# Reading an antibody interface on a thioredoxin domain protein

Let's begin with an arginine. It sits in a loop of our target, a thioredoxin domain protein, where both chains of an antibody Fv meet it. Structures and outcomes here are computed, not measured, so take every effect on binding as a prediction.

Our target: MTVRLLDFHADWCGPCKTQDPILEEIQEDLGDAFELQKVNVDEEQDVANQYQVRSLPTLIIENDEGVVDRFVGVTQREDIEAALSEAGA

Our starting antibody: VH: QVQLVQSGAEVKKPGASVKVSCKASGYTFTDLFINWMRQAPGQGLEWMGWINAYNGATTYADKFQGRVTFTLDTSISTAYMELSRLRSDDTAVYYCARDLIPFMPVLAYWGQGTLVTVSS VL: DVVMTQSPLSLPVTLGQPASISCRSSQSPSDGGGETNLHWYLQKPGQSPQLLIYLVSKRASGVPDRFSGSGSGTDFTLKISRVEAEDVGVYYCMQNYNDRDTFGQGTKLEIK

Backbone model:
Amino acid sequence: MTVRLLDFHADWCGPCKTQDPILEEIQEDLGDAFELQKVNVDEEQDVANQYQVRSLPTLIIENDEGVVDRFVGVTQREDIEAALSEAGA
Amino acid sequence: QVQLVQSGAEVKKPGASVKVSCKASGYTFTDLFINWMRQAPGQGLEWMGWINAYNGATTYADKFQGRVTFTLDTSISTAYMELSRLRSDDTAVYYCARDLIPFMPVLAYWGQGTLVTVSS
Amino acid sequence: DVVMTQSPLSLPVTLGQPASISCRSSQSPSDGGGETNLHWYLQKPGQSPQLLIYLVSKRASGVPDRFSGSGSGTDFTLKISRVEAEDVGVYYCMQNYNDRDTFGQGTKLEIK
């Protein structure tokens, strides 16, 4: 089961900068268990729309069967890890 | 210049439907979400939902779920709000509004409003 | 849904005096990390609402610097340092955490 965490962000998004170190710590600890994909919405607006992103940051956790969880706003490590585990990470 | 121009006032009977249009200009229509609000006479603002102009996906406020439908005609840069099974307490001014920039949902640009009167 | 409660609902003010409007949310509209999705609108008589302040404290284009916003957690304040006649209208706070918008009841500012 391939598990991906999509991080929708932009350079002008202050809270996205708060989210970044949280994701970096998770990737350092669990990086073999999932793929982190950072999506800059100013460069990949079509991808952001495909996932129905309205505001930033938005985290999407998905596996081969589809979207497992979605978080709007800065999300703490505990919640992200729980969703990654649910997705099969 | 960003502009949102809405259709004119309507008078409806209870049980009917109304469809309000919101024609956008001054930007790429498919880049930003359109929000719908209403304001009953002497009352505050009430959010009804939004539509993603890129792909037509919608979110409706719980109160309106099942009675409201948002649609688009991208060929004329126009969004529509249809409210069905009208009641007298649906009498309100209906507004469309656009977000400030993509992915920043701050209602920066508003249409002029459309008065819908529901009377028996 | 997040409930937004404004006070006062009616605010008569003498020209040139300060005014302050409070907005309280039932849960924080903060994204947990630094910015808070709390915005202020003014609806002048007979007009559509217009954006005044976004993200708690940022003034929209063309908004005079006598308007300022502040707050954190669940408590937010709009201040007008010196009220002018053109400031008459209804002020609304609004939040859109989780991409669902809710407005306060409005505060009607009048010159007394």
């Amino acid at each position: 089961m391939t598990v991906r965490l999509l991080d929708f962000h932009a350079d002008w998004c202050g809270p996205c900068k708060t989210q970044d170190p949280i994701l970096e710590e998770i990737q350092e600890d669990l990086g073999d268990a999932f793929e982190l994909q950072k999506v800059n919405v100013d460069e990949e607006q079509d991808v952001a729309n495909q996932y129905q992103v309205r505001s930033l940051p938005t985290l999407i956790i998905e596996n081969d069967e589809g979207v497992v969880d979605r978080f709007v706003g800065v999300t703490q490590r505990e919640d992200i890890e729980a969703a990654l585990s649910e997705a099969g990470a | 210049q960003v502009q949102l121009v809405q259709s004119g006032a309507e008078v409806k009977k209870p049980g009917a439907s109304v469809k309000v249009s919101c024609k956008a200009s001054g930007y790429t229509f498919t880049d930003l979400f359109i929000n719908w609000m209403r304001q009953a006479p002497g009352q505050g603002l009430e959010w009804m939902g939004w539509i993603n102009a890129y792909n037509g996906a919608t979110t409706y406020a719980d109160k309106f779920q099942g009675r409201v439908t948002f649609t688009l005609d991208t060929s004329i840069s126009t969004a529509y709000m249809e409210l069905s099974r009208l009641r007298s307490d649906d009498t309100a001014v209906y507004y469309c509004a656009r977000d400030l920039i993509p992915f920043m949902p701050v209602l920066a640009y508003w249409g002029q409003g459309t008065l819908v009167t529901v009377s028996s | 849904d997040v409930v937004m409660t404004q006070s006062p609902l009616s605010l008569p003010v003498t020209l040139g005096q300060p005014a302050s409007i409070s907005c309280r949310s039932s849960q924080s509209p903060s994204d947990g990390g630094g910015e808070t999705n709390l915005h202020w609108y003014l609806q002048k008589p007979g007009q559509s609402p217009q954006l005044l302040i976004y993200l708690v404290s940022k003034r929209a284009s063309g908004v005079p610097d006598r308007f300022s916003g502040s707050g954190s957690g669940t408590d937010f304040t709009l201040k007008i340092s010196r009220v002018e006649a053109e400031d008459v209208g209804v002020y609304y706070c609004m939040q859109n955490y989780n991409d669902r918008d809710t407005f306060g009841q409005g505060t009607k500012l009048e010159i007394k």

H: and L: mark heavy- and light-chain residues, numbered sequentially along each chain. Target residues, like that arginine, Arg54, carry no prefix. We compare each design with the best so far, the working design.

## H:P102D and H:F103L

In CDR-H3, H:Pro102 grazes Trp12 and Gln45, while H:Phe103 nestles among Trp12, Val41, Gln45, Ala48, Val53, Arg54 and Leu56. Assessed for binding, this design is predicted to be far weaker than the start. No reliable pose emerges; lost ring packing or added charge could be responsible.

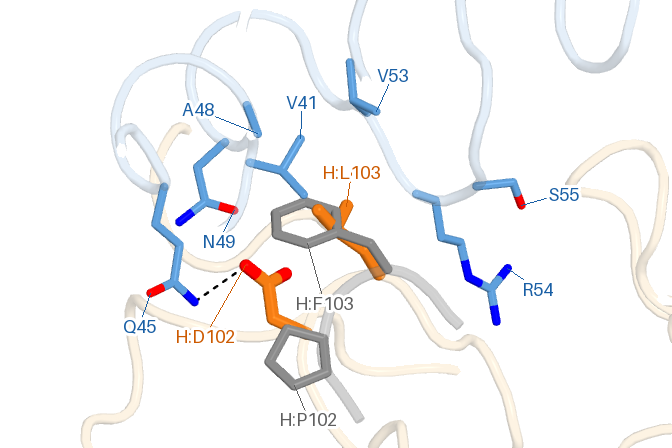
H:F103L and H:P102D, old side chains gray and new orange, with target residues including Val41, Gln45 and Val53 in blue. Throughout, dashed lines are the polar contacts of just the one model drawn; some don't hold up in repeat predictions, and the text doesn't count them.

## H:D31N and H:F103L

Now the same leucine accompanies a swap at H:Asp31, which brushes Gln45 from CDR-H1. The pair presumably makes a far inferior binder, and modelling cannot place it confidently. Suspicion falls on the shared leucine.

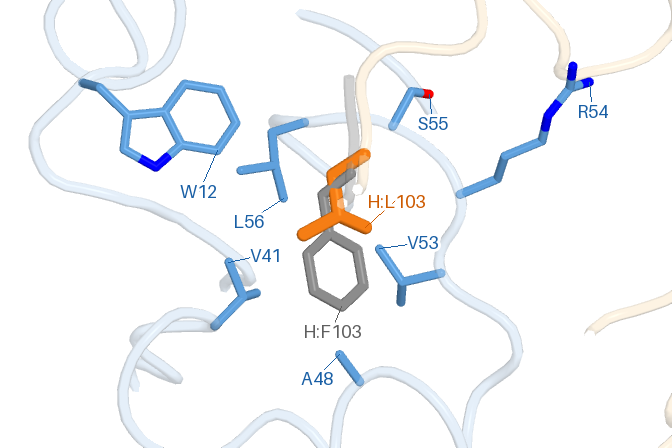
H:F103L with Trp12, Val41 and Leu56.

## L:S30L

L:Ser30, in CDR-L1, has no lasting target contact. The predicted effect of leucine is a large improvement, so this becomes our working design. L:Leu30 rests against Val74, and their backbones hydrogen-bond. Nonpolar packing probably steadies that pairing.

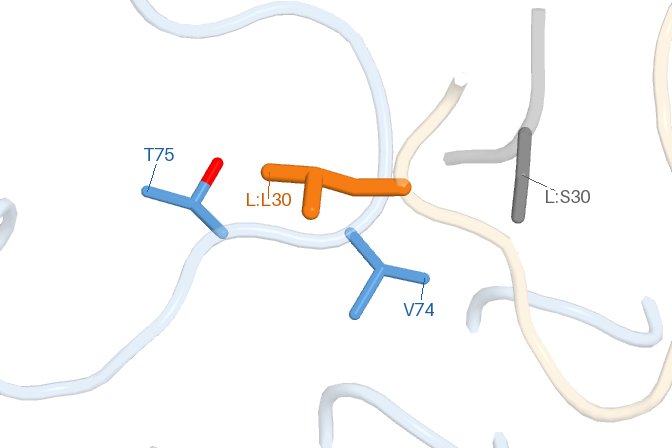
L:S30L with Val74 and Thr75.

## H:D99A and H:F103V

Back in CDR-H3, H:Asp99 forms a salt bridge with Arg54, and H:Phe103 fills its largely nonpolar pocket. After these swaps, the binder is expected to hold far more loosely. Its pose is uncertain, and losing either charge or bulk could matter.

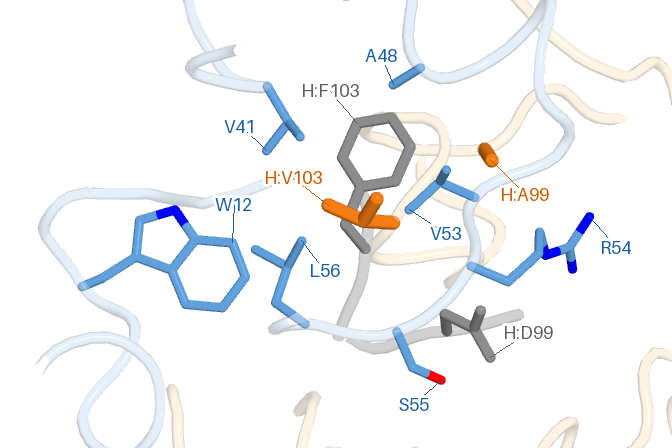
H:F103V and H:D99A with Trp12, Val53 and Arg54.

## L:G33L and L:D99N

L:Gly33 skims Thr18. L:Asp99, in CDR-L3, lies against Arg54 and Val72, hydrogen-bonding to Ser55 and, through its backbone, Arg54. The modelled design seems to bind far less strongly. L:Leu33 only grazes Pro15 and Val74, while L:Asn99 keeps just the Arg54 packing. The vanished hydrogen bonds, including H:Asn52's to Asn49, may contribute.

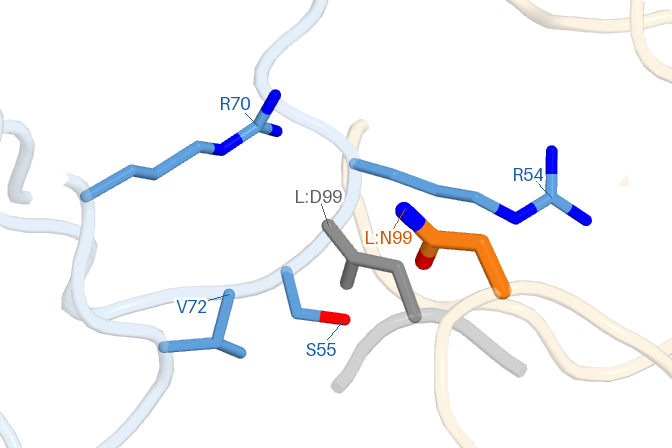
L:D99N with Arg54, Ser55, Arg70 and Val72.

## L:D31W and L:G33T

In CDR-L1, L:Asp31 and L:Gly33 lightly touch Thr18, the aspartate also Val74. When binding is computed, this design falls below the working design. Tryptophan merely brushes Val74, and threonine Pro15, so the bulk may constrain the loop for little return.

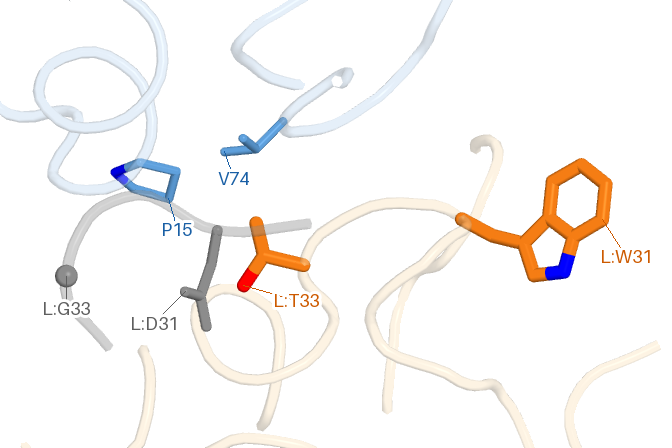
L:D31W and L:G33T with Pro15 and Val74.

## H:N55L and H:P105H

H:Asn55, in CDR-H2, hydrogen-bonds to Asn49's backbone; H:Pro105, in CDR-H3, leans on Arg54 and Ser55. These swaps are predicted to make a far inferior binder, with no dependable pose. Leucine's side chain cannot hydrogen-bond, and histidine might crowd the arginine.

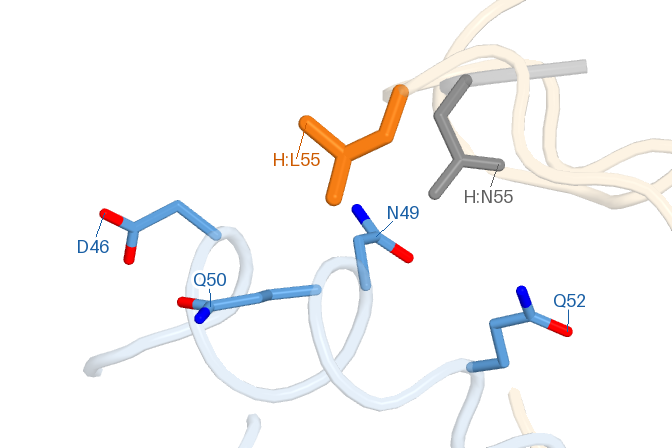
H:N55L with Asn49, Gln50 and Gln52.

## L:G32W and L:D99W

L:Gly32 skirts Pro15, Thr18 and Val74, while L:Asp99 engages Arg54, Ser55 and Val72. With tryptophan at both, computed engagement is greatly reduced. We have no trustworthy pose, though crowding is plausible.

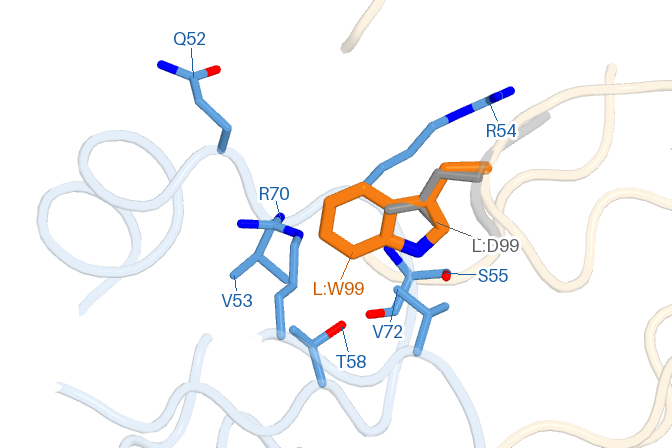
L:D99W with Arg54, Ser55 and Arg70.

## H:F103Q and L:N96W

Here we swap the pocket's H:Phe103 along with CDR-L3's L:Asn96, which just reaches Arg54 and Ser55. Afterward, the predicted hold is looser. Glutamine keeps some pocket contacts and hydrogen-bonds to Gln45 and Val53's backbone; tryptophan covers Arg54, Ser55 and Val72. That apparently cannot offset the missing ring and Arg54's separation from H:Asn35 and H:Trp50.

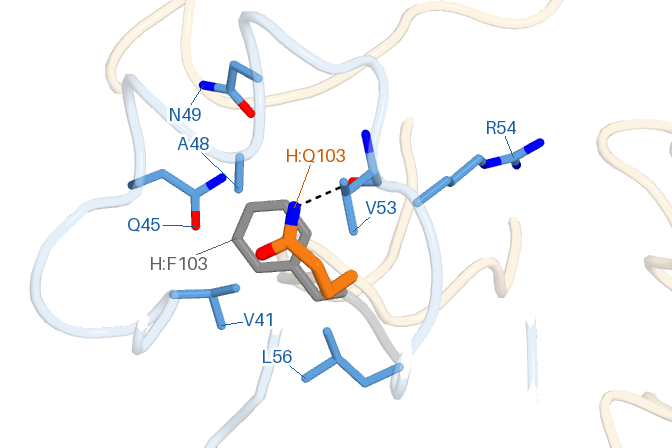
H:F103Q with Val41, Gln45 and Val53.

## H:F33V and H:N52Q

H:Phe33, in CDR-H1, flanks Arg54, and H:Asn52, in CDR-H2, hydrogen-bonds to Asn49 and Gln52. It seems from the prediction that this design binds less strongly. Valine still meets Arg54, but glutamine rests on Gln52 and bonds to Val53's backbone instead. The longer amide may fit this polar patch less well.

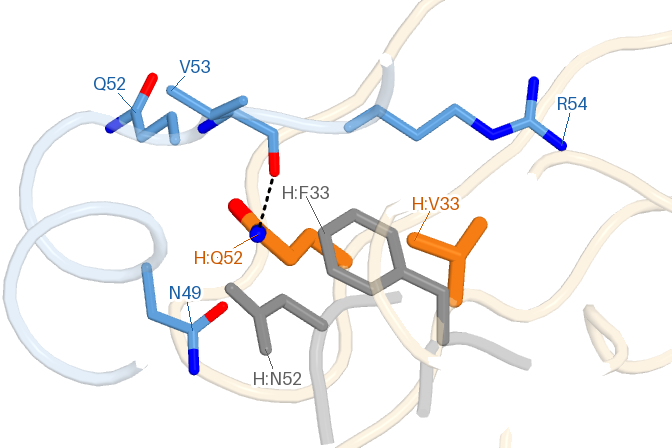
H:N52Q and H:F33V with Asn49, Gln52, Val53 and Arg54.

## L:L30D and L:D99F

L:Leu30 holds Val74, and L:Asp99 hydrogen-bonds to Arg54 and Ser55. Binding, as computed for this design, is far weaker. L:Asp30 loses steady contact, while L:Phe99 touches Arg54, Ser55 and Val72 without hydrogen bonds. Both losses could matter, despite new bonds elsewhere.

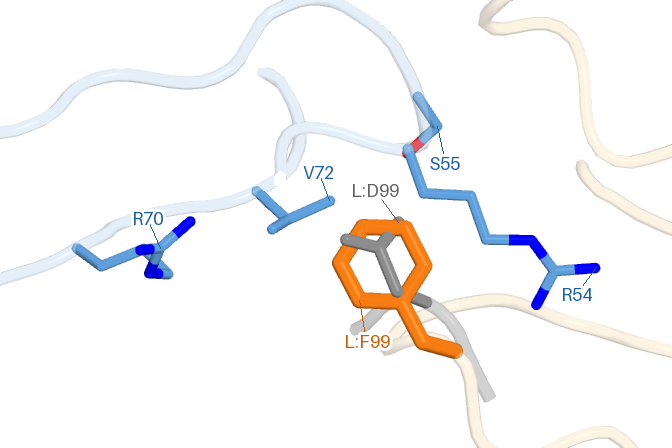
L:D99F with Arg54, Ser55 and Val72.

## L:G32N and L:D99F

Phenylalanine again replaces L:Asp99 beside Arg54, now with a swap at L:Gly32, on the fringe of Pro15, Thr18 and Val74. The expected result is a far inferior binder, without a settled pose. The recurring loss of that aspartate is suggestive, although never isolated.

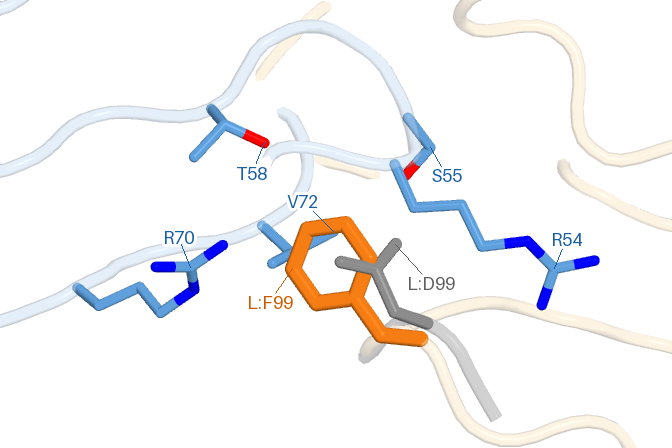
L:D99F with Arg54, Thr58 and Arg70.

## H:F103S

This time we change only H:Phe103, in its pocket between Trp12, Val41 and Leu56. Predicted engagement drops sharply, and no convincing pose remains. Small, polar serine probably leaves the pocket unfilled.

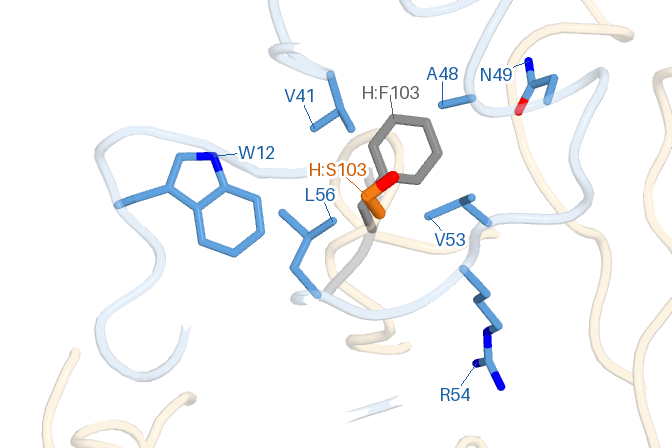
H:F103S with Trp12, Val41 and Leu56.

## H:N55Q and L:G32Y

H:Asn55 bonds to Asn49's backbone, while L:Gly32 makes glancing contacts around Thr18. After these swaps, the modelled binder holds more loosely. Tyrosine settles against Thr18, but glutamine only skims the target. Asn49 loses its bonds to both H:55 and H:Asn52, a plausible cost.

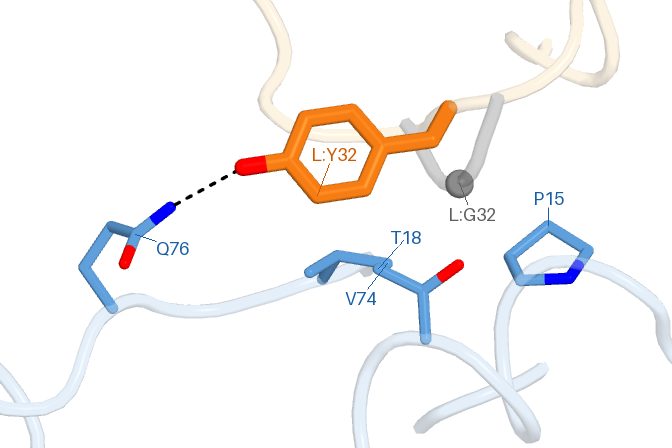
L:G32Y with Pro15, Thr18 and Val74.

## L:E35D and L:N96H

L:Glu35, in CDR-L1, rests on Pro15; L:Asn96 scarcely meets Arg54 and Ser55. This design seems, by prediction, to bind more strongly, and we carry both swaps forward. Aspartate keeps the Pro15 contact, while histidine presses against Arg54 and Ser55 and hydrogen-bonds to the serine. L:Asp99 trades those two partners for a salt bridge with Arg70. This rearrangement may explain the gain, though neither swap is tested alone.

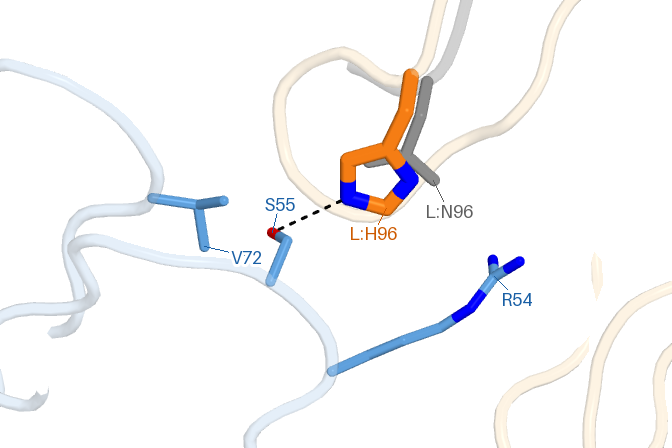
L:N96H with Arg54, Ser55 and Val72.

## H:D31N

In the working design, H:Asp31's backbone now hydrogen-bonds to Gln45. Asparagine leaves predicted binding about on par, so we keep aspartate. That bond disappears, but H:Tyr54 gains one to Asp46, among other shifts that perhaps cancel. This further implicates H:F103L in their earlier pairing.

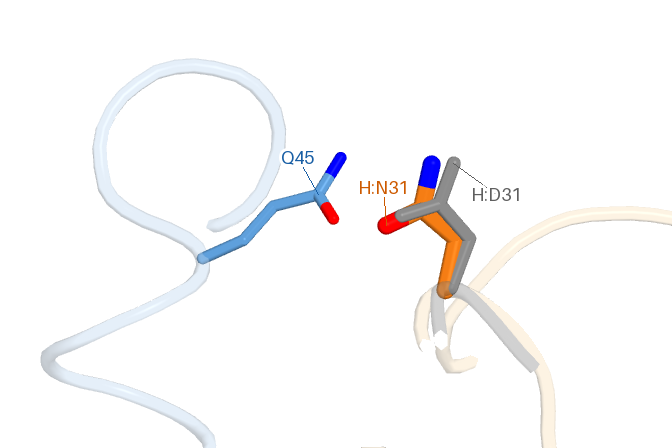
H:D31N with Gln45.

## H:A57G and H:I101T

H:Ala57, in CDR-H2, bonds through its backbone to Gln52, and H:Ile101, in CDR-H3, lies against Trp12. Computed engagement improves, and both swaps stay. Yet glycine only grazes Gln52 and threonine has no steady contact, so their own contacts don't explain it. Neighbors may benefit: H:Phe33 reaches Val53, H:Tyr54 hydrogen-bonds to Asp46, and H:Asn55 to Gln52.

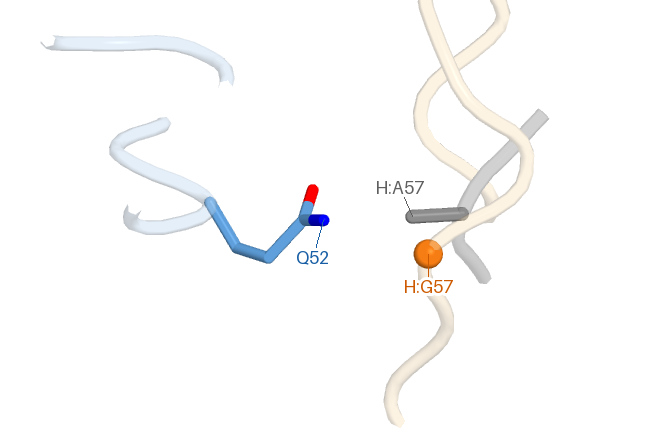
H:A57G with Gln52.

## What this target wants

Our best design combines L:S30L, L:E35D, L:N96H, H:A57G and H:I101T. It has a confidently modelled interface and is predicted to bind far better than the start.

Its sequence: VH: QVQLVQSGAEVKKPGASVKVSCKASGYTFTDLFINWMRQAPGQGLEWMGWINAYNGGTTYADKFQGRVTFTLDTSISTAYMELSRLRSDDTAVYYCARDLTPFMPVLAYWGQGTLVTVSS VL: DVVMTQSPLSLPVTLGQPASISCRSSQSPLDGGGDTNLHWYLQKPGQSPQLLIYLVSKRASGVPDRFSGSGSGTDFTLKISRVEAEDVGVYYCMQHYNDRDTFGQGTKLEIK

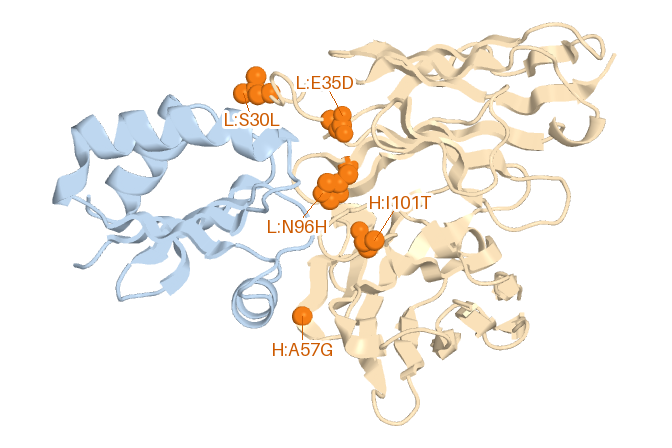
The final complex, target pale blue and binder pale orange, with side chains that differ from the start as orange spheres.

So we return to Arg54. The predictions favor surrounding it with the acids H:Asp99 and L:Asp101, a hydrogen bond from H:Asn35, and packing from H:Phe33, H:Trp50, H:Pro105 and L:His96. Nearby, they favor an acid at L:99, facing Arg70.

The clearest single-swap evidence supports nonpolar side chains: aromatic H:Phe103 in the pocket beside Trp12, and L:Leu30 against Val74. Along Asp46, Asn49 and Gln52, the favored partners make hydrogen bonds: H:Tyr54 and the short amides H:Asn52 and H:Asn55.

And what should we avoid? The predictions argue against shrinking H:Phe103. More tentatively, since these swaps come in pairs, they disfavor removing either H:Asp99 or L:Asp99, lengthening those amides, or adding bulk from L:31 through L:33.